The target was the bacterial UPF0102 protein ENI55_00915.

Target sequence: MRFGRRAELLAALSLMLKGYRILRRRFKTSTGEIDLIARRGRLLIAVEVKARQTLGQAAEAVTPGQRARIVRALEVFIAARPDCARMDIRFDVMAVRPRCWPVHLKDAWRPDA

Starting nanobody, numbered sequentially along the chain: QLQLVESGGGLVQPGGSLRLSCAASGFTINDATTAWVRQPHGKGLEYIATIAPGTDETWYSDSVKGRFTISRDNAKNTLYLQMNSLKPEDTAMYYCAKTGIGDSGRYRIQYKGQGTQVTVSS

Predicted starting complex, target first:
Amino acid sequence: MRFGRRAELLAALSLMLKGYRILRRRFKTSTGEIDLIARRGRLLIAVEVKARQTLGQAAEAVTPGQRARIVRALEVFIAARPDCARMDIRFDVMAVRPRCWPVHLKDAWRPDA
Amino acid sequence: QLQLVESGGGLVQPGGSLRLSCAASGFTINDATTAWVRQPHGKGLEYIATIAPGTDETWYSDSVKGRFTISRDNAKNTLYLQMNSLKPEDTAMYYCAKTGIGDSGRYRIQYKGQGTQVTVSS
């Protein structure tokens, strides 16, 4: 199993322990992709997993181009799932380093208006 | 500037059919989530059909599933709603909408046209 896949599985485990239900892993569309989509109550999150040796600034680690692609992919996900359309939406980053528990940066960035 | 112009509404008998059109300008219709929403008199907006950008994925409300079909023509930058087996409860103002996720953290209507009235009556 490649390190990036192990990082993603550990991130998913961390979310589940916090009470999130994982709705989708590695959601890909023609317009973008999302590492993890999860929910907790009325909150729907799209999570970018960063498998790095050091912690960087989480918001800067997701570029404007990546943010646009993540937003477009989440819109595709929601279009087929009307129960998700009424939820509050948040974009998170999880940083995973070797031998460390994932760091969850909630509300790491927001879509441009 | 972004515009959505609906057309094709009118008066029709129960069981009839109508096809609504929505001409979009100021954005590429295949690049955004678009939807048909309706507003019966004195009531709120109801999402009835949604089509995802760049794919054939669609969603329909239970009230119209099997009777209505959303589609788009990318060459004409136009969204369509084919409405079959119309019922009196389908009477409403119908709007074409560009929807999306804004900085509020909500999926919402970003732009909506002026609407076209559909009236289903004997």
């Amino acid at each position: 199993m490649r390190f990036g896949r192990r990082a993603e599985l550990l991130a998913a485990l961390s979310l589940m322990l916090k009470g999130y239900r994982i709705l989708r892993r590695r959601f890909k569309t023609s317009t973008g992709e999302i590492d993890l989509i999860a929910r907790r109550g009325r909150l729907l999150i799209a999570v970018e997993v960063k498998a790095r040796q050091t912690l960087g600034q989480a918001a800067e680690a997701v570029t404007p181009g990546q943010r646009a692609r993540i937003v477009r992919a989440l819109e595709v996900f929601i279009a087929a799932r009307p129960d998700c359309a009424r939820m509050d939406i948040r974009f998170d980053v999880m940083a995973v380093r070797p031998r460390c528990w994932p760091v969850h940066l909630k509300d790491a960035w927001r879509p441009d208006a | 500037q972004l515009q959505l112009v609906e057309s094709g509404g009118g008066l029709v008998q129960p069981g009839g059919s109508l096809r609504l059109s929505c001409a979009a300008s100021g954005f590429t219709i295949n690049d955004a989530t678009t939807a048909w929403v309706r507003q019966p008199h004195g009531k709120g907006l109801e999402y009835i059909a949604t089509i995802a950008p760049g794919t054939d994925e669609t969603w329909y409300s239970d009230s119209v599933k099997g009777r209505f079909t959303i589609s788009r023509d990318n060459a004409k930058n136009t969204l369509y709603l084919q409405m079959n087996s119309l019922k009196p409860e389908d009477t409403a103002m119908y709007y074409c909408a560009k929807t999306g996720i804004g900085d509020s953290g909500r999926y919402r209507i970003q732009y909506k046209g002026q609407g076209t009235q559909v009236t289903v009556s004997s």

All structures here were computed, and every binding outcome was a prediction drawn from them, not a measurement.

Trial 1 set W59I/Y107H against the starting design, the first incumbent, and the variant was predicted to bind more weakly. Binder W59, just past CDR2, had rested on target P82, and Y107 in CDR3 on target I78 and A85. The variant could not be placed reliably. Both swaps shrank aromatic side chains that covered nonpolar helical surface, a plausible cost that could not be assigned to either alone.

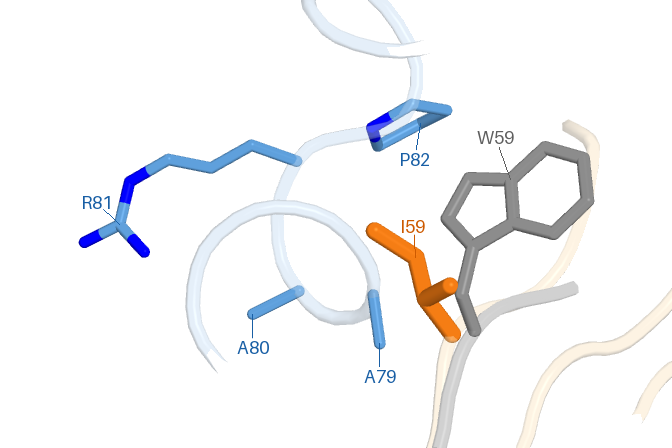
W59I beside target A79, A80, R81 and P82, with the old side chain gray, the new one orange and target residues blue. These views use one predicted model apiece and draw its polar contacts as dashes; a bond that most other predictions lack is treated as absent in the text.

In trial 2, T33Y was worth a look because it severely impaired predicted binding. Binder T33, in CDR1, had only grazed target E75, and with tyrosine there was no dependable model of the complex. The ring was probably too bulky for a position so close to the target helix.

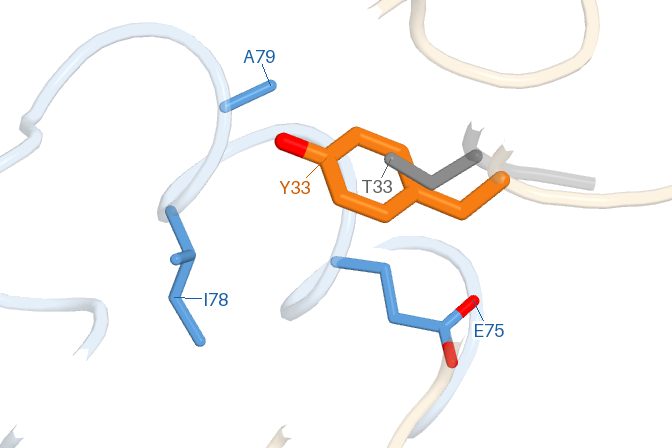
T33Y with target E75, I78 and A79.

Adding D31S in trial 3 was expected to make binding no different. Neither aspartate nor serine at this CDR1 position kept a steady contact with the target, so removing the charge apparently had little to act on. The incumbent stayed.

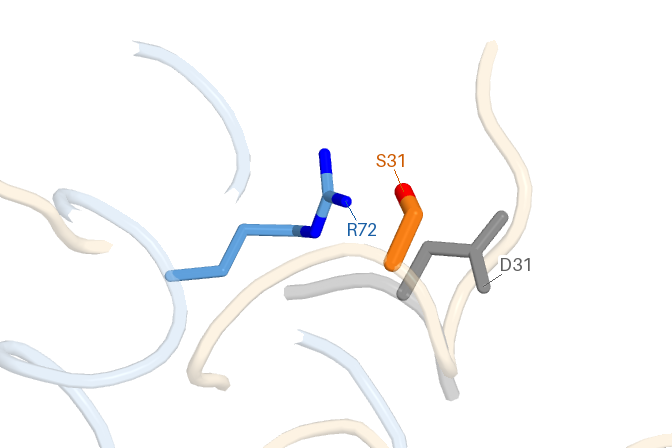
D31S near target R72.

The consequence of D31R in trial 4 was essentially preserved binding in the model. Where aspartate had lacked a lasting partner, arginine put a positive charge near target R72. Any repulsion seemed minor, perhaps because both long side chains could turn toward solvent. D31 was retained.

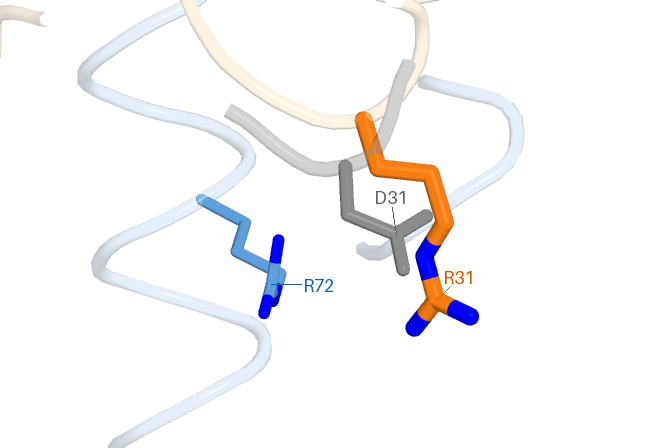
D31R near target R72.

Trial 5 compared E57I/G102T with the incumbent, and the two were predicted to bind about equally. In CDR2, binder E57 had brushed target V76, and isoleucine brushed both V76 and A80 without settling against them. In CDR3, position 102 skimmed target P111 as either glycine or threonine. The pair was not carried forward.

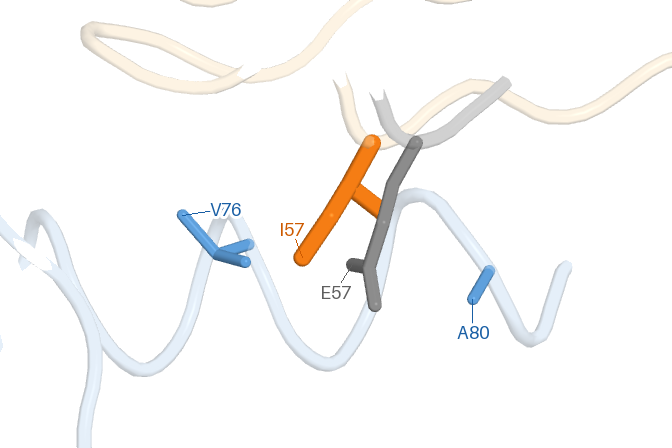
E57I with target V76 and A80.

A52Y/I101H, in trial 6, merited attention because it impaired modelled binding. Binder A52 had sat against target V76. Binder I101 had nestled among target L74, E75, I89 and F91, with a backbone hydrogen bond to E75. The variant found no trustworthy pose. Polar histidine may have suited that largely hydrophobic pocket poorly, or tyrosine may have crowded the helix, and the trial did not separate the two.

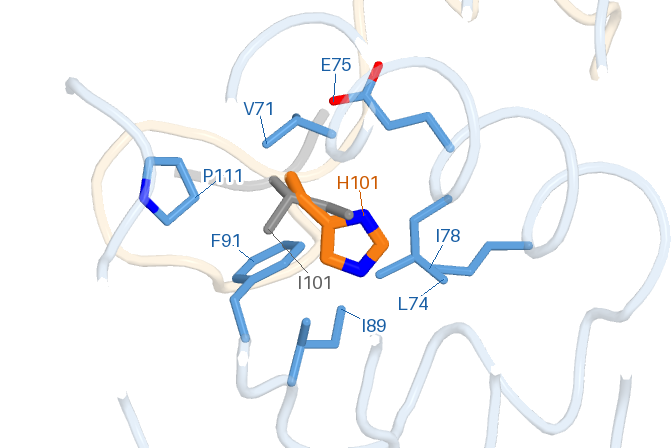
I101H, with the variant laid onto the earlier design's pose, among target V71, L74, E75, I78, I89 and F91.

Introducing T33D in trial 7 was expected to make binding far weaker. Threonine's light touch on target E75 gave way to an uncertain binding position. Aspartate is similar in size to threonine, so the likelier trouble was a negative charge placed beside the target's glutamate.

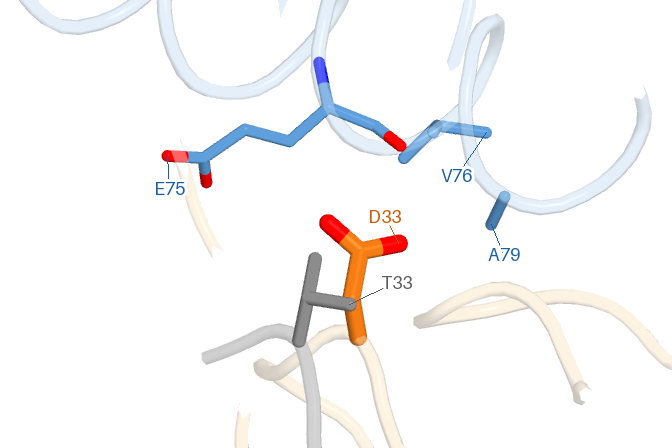
T33D with target E75, V76 and A79.

In trial 8, the consequence of P53L/D103S was strengthened predicted binding. Binder P53, in CDR2, had only just reached target T31 and V76, whereas leucine lay against R72 and V76. In CDR3, D103 had leaned on target A113, while serine made glancing contact with R110 and P111. Leucine's fuller cover of the helix was a plausible explanation, though neither swap was tested alone. Both entered the new incumbent.

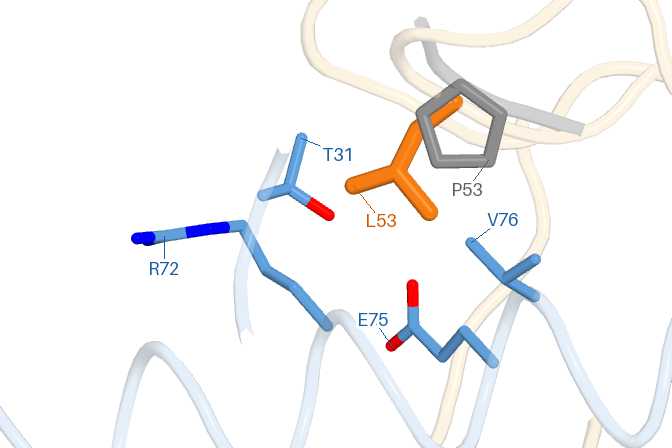
P53L with target T31, R72, E75 and V76.

Trial 9 put L53F/I101V against that incumbent, and the variant was computed to bind far more weakly. Binder L53 had covered target R72 and V76, and I101 had contacted target L74, E75, I78, I89 and F91. No reliable arrangement emerged for the variant. A rigid ring at 53 might have fitted badly, and a shorter side chain at 101 might have underfilled the pocket.

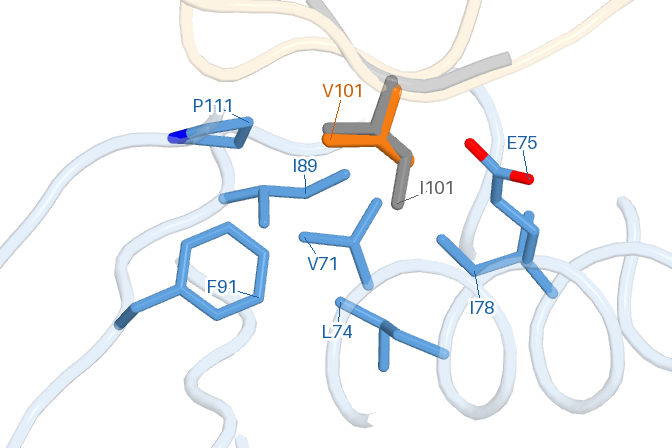
I101V among target V71, L74, E75, I78, I89 and F91.

G54A, in trial 10, was of interest because it hardly moved predicted binding. The backbone of binder G54 had formed a hydrogen bond to S30 in a target loop, while alanine merely grazed S30 and T31. That bond therefore seemed to contribute little. The incumbent kept its glycine.

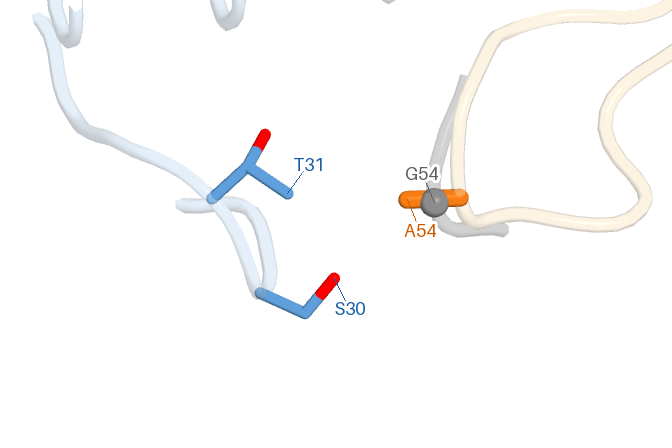
G54A beside target S30 and T31.

Adding T33N in trial 11 was expected to make binding tighter. Threonine had made only faint contact with target E75 and A79, but asparagine packed against E75 and hydrogen-bonded to its backbone. Elsewhere, binder T50 gained a hydrogen bond to the backbone of target A79, and binder I101 reached target V71. The neutral amide apparently had the reach to donate a bond to the helix, without aspartate's charge or tyrosine's bulk. T33N joined the incumbent.

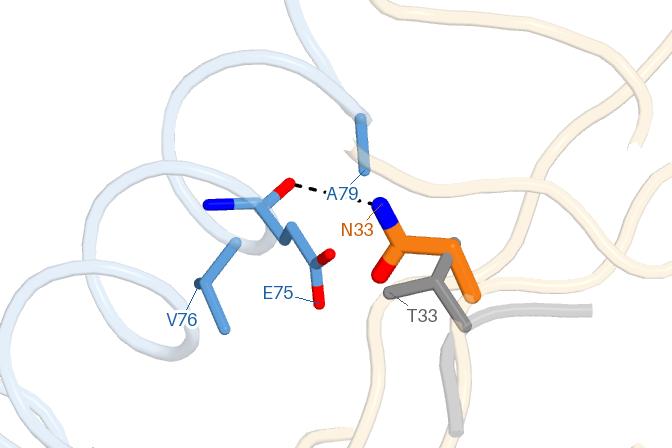
T33N with target E75, V76 and A79.

The result of G102T in trial 12 was strengthened binding in the model. Threonine, like glycine, scarcely met target P111, so its own contacts did not explain the gain. Its binder neighbor I101, however, recovered packing against target F91 seen in earlier designs. Replacing a flexible glycine may have steadied CDR3. The same swap had brought no gain alongside E57I in trial 5, so its value seemed to depend on the surrounding sequence. This variant became the incumbent.

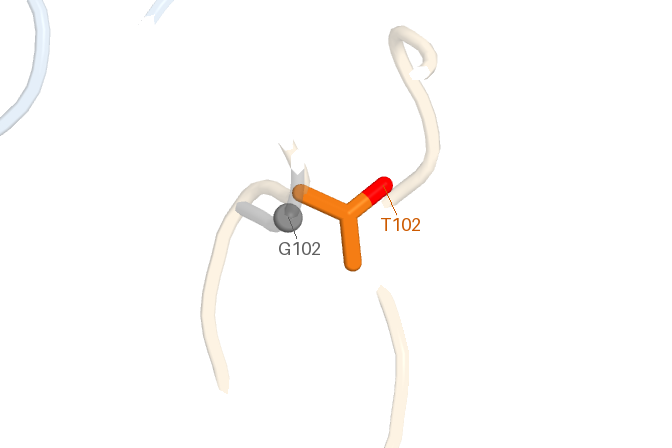
G102T, with no target residue close enough to be drawn.

Trial 13 weighed L53A against the incumbent, and the variant was predicted to bind much more weakly. Leucine had spanned target T31, R72, E75 and V76, while alanine kept only a slight touch on V76. This single swap suggested that position 53 needed enough nonpolar length to lie across the helix.

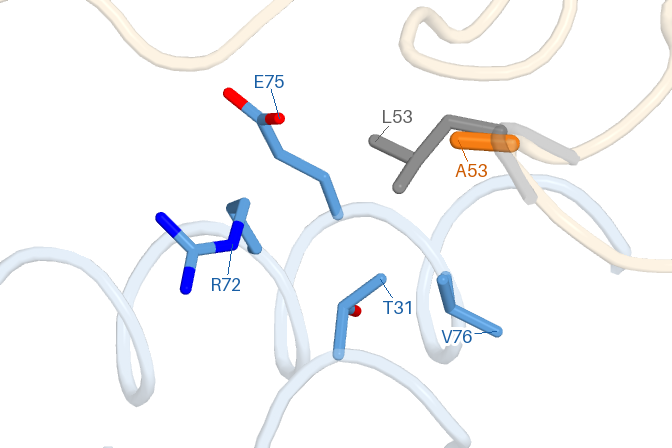
L53A with target T31, R72, E75 and V76.

In trial 14, N33S/S103N deserved a look because it sharply impaired computed binding. Serine at binder position 33 lost the hydrogen bond to the backbone of target E75 and hardly reached that residue. Position 103 rested on target A113 both before and after. The contacts pointed toward position 33, although the pair alone could not establish that.

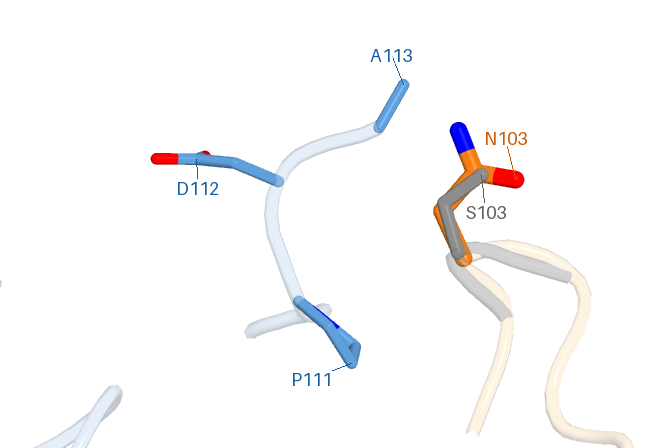
S103N beside target P111, D112 and A113.

Putting N33Y/Y107V into the binder in trial 15 was expected to make binding far weaker. Binder N33 had bonded to target E75, and Y107 had covered target I78 and A85. The variant's placement was too uncertain for its contacts to be read. Tyrosine at 33 had already fared badly in trial 2, and removing the ring at 107 may have added to the loss.

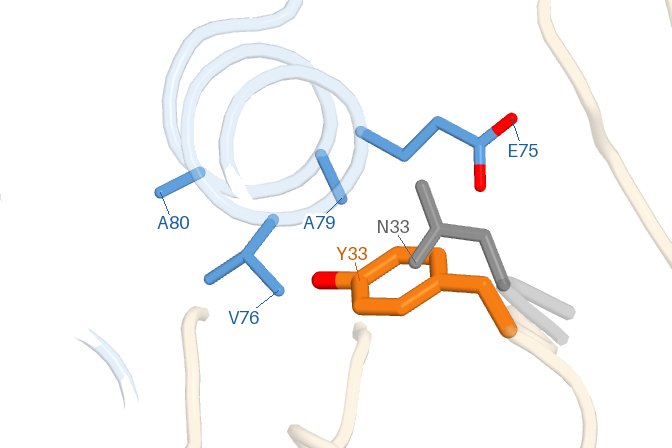
N33Y with target E75, V76, A79 and A80.

The consequence of N33I in trial 16 was greatly weakened predicted binding. Isoleucine sat against target E75 and A79, but its side chain could not form asparagine's hydrogen bond. Binder L53 also lost its contact with target E75, and binder I101 its contact with target V71. Nonpolar packing seemed a poor substitute for a bond that may have helped seat the neighboring loops.

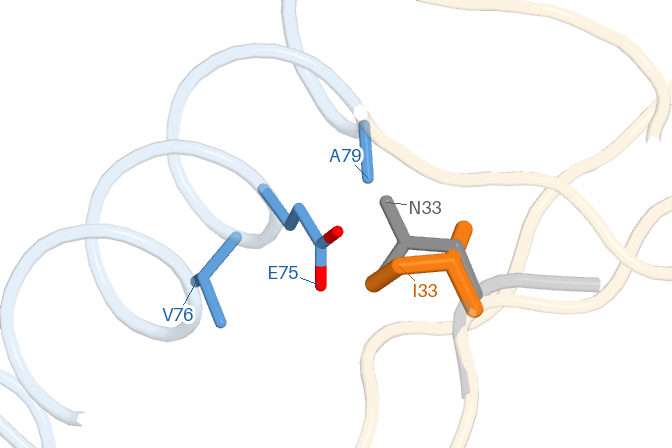
N33I with target E75, V76 and A79.

Trial 17 matched N33S alone against the incumbent, and the variant was modelled as binding far more weakly. The bond to the backbone of target E75 disappeared, leaving a marginal touch, and binder L53 no longer lay against E75. Serine can donate a hydrogen bond but was probably too short to make this one. The swap was thus enough to produce a large loss like that in trial 14.

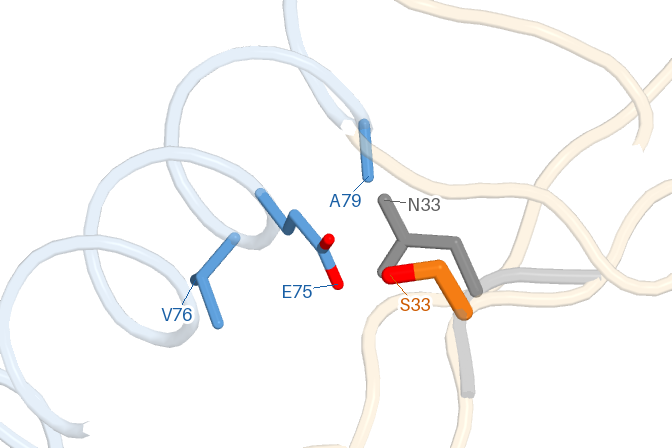
N33S with target E75, V76 and A79.

I101V, in trial 18, was worth examining because it impaired predicted binding. Valine kept the backbone hydrogen bond to target E75 and the packing against E75, I89 and F91, but no longer reached V71, L74 or I78. Isoleucine's one extra carbon appeared to fill the helical side of the pocket, and I101 stayed.

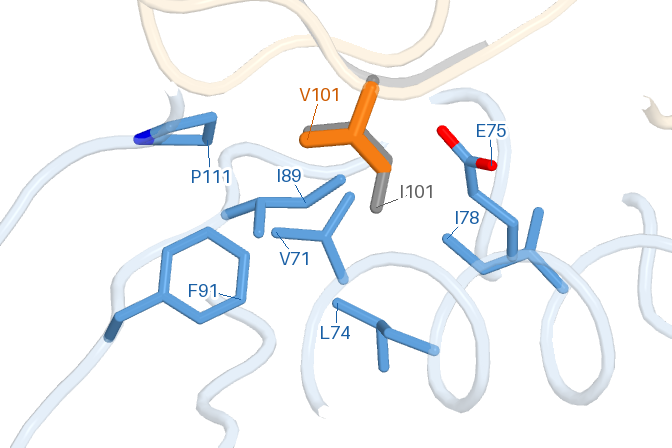
I101V among target V71, L74, E75, I78, I89 and F91.

Adding Y107V alone in trial 19 was expected to make binding much weaker. Valine still contacted target I78 and A85, as tyrosine had, so the direct partners did not explain the size of the loss. Binder I101 did lose target V71, which hinted that the larger ring helped position CDR3 as well as covering more surface.

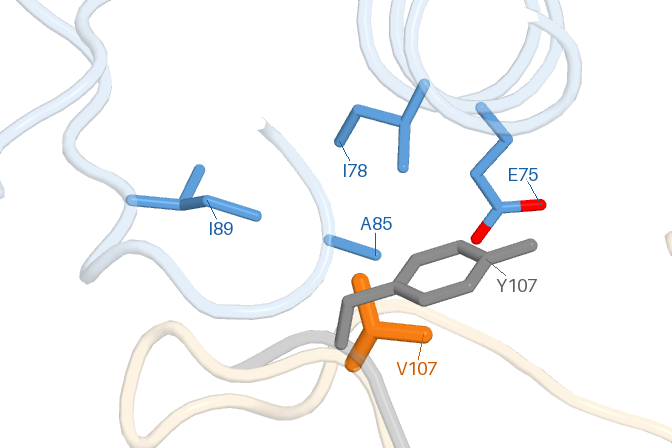
Y107V with target E75, I78, A85 and I89.

The best design overall was the incumbent from trial 12, carrying T33N/P53L/G102T/D103S. It was predicted to bind far better than the start, and its interface was modelled with confidence.

Final sequence: QLQLVESGGGLVQPGGSLRLSCAASGFTINDANTAWVRQPHGKGLEYIATIALGTDETWYSDSVKGRFTISRDNAKNTLYLQMNSLKPEDTAMYYCAKTGITSSGRYRIQYKGQGTQVTVSS

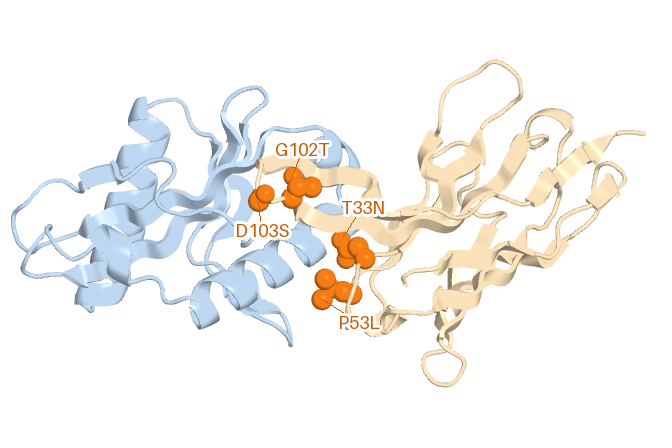
The whole final complex, with the target pale blue, the binder pale orange and the side chains of T33N/P53L/G102T/D103S as orange spheres.

The predictions favored a binder that gripped the target's helical stretch from V71 to A85 and the adjacent strand at D88, I89 and F91. Binder position 33 did best with asparagine, a neutral donor long enough to reach the backbone of target E75. Position 53 favored leucine lying across target R72, E75 and V76. Position 101 favored isoleucine filling the hydrophobic pocket between helix and strand, and position 107 a tyrosine ring over target I78 and A85. Threonine at 102 helped in the later background, probably indirectly.

Around these, binder A52 rested on target V76, W59 on target A80 and P82, and S103 on target A113, though none was varied alone. Three polar links were never varied: binder T50 to the backbone of target A79, the backbone of binder G105 to that of target I89, and a salt bridge from binder R106 to target D88. The swaps tried at binder positions 31, 54 and 57 gave no evident benefit. The predictions argued against acidic, bulky, purely nonpolar or too-short side chains at 33, and against trimming the side chains at 53, 101 or 107.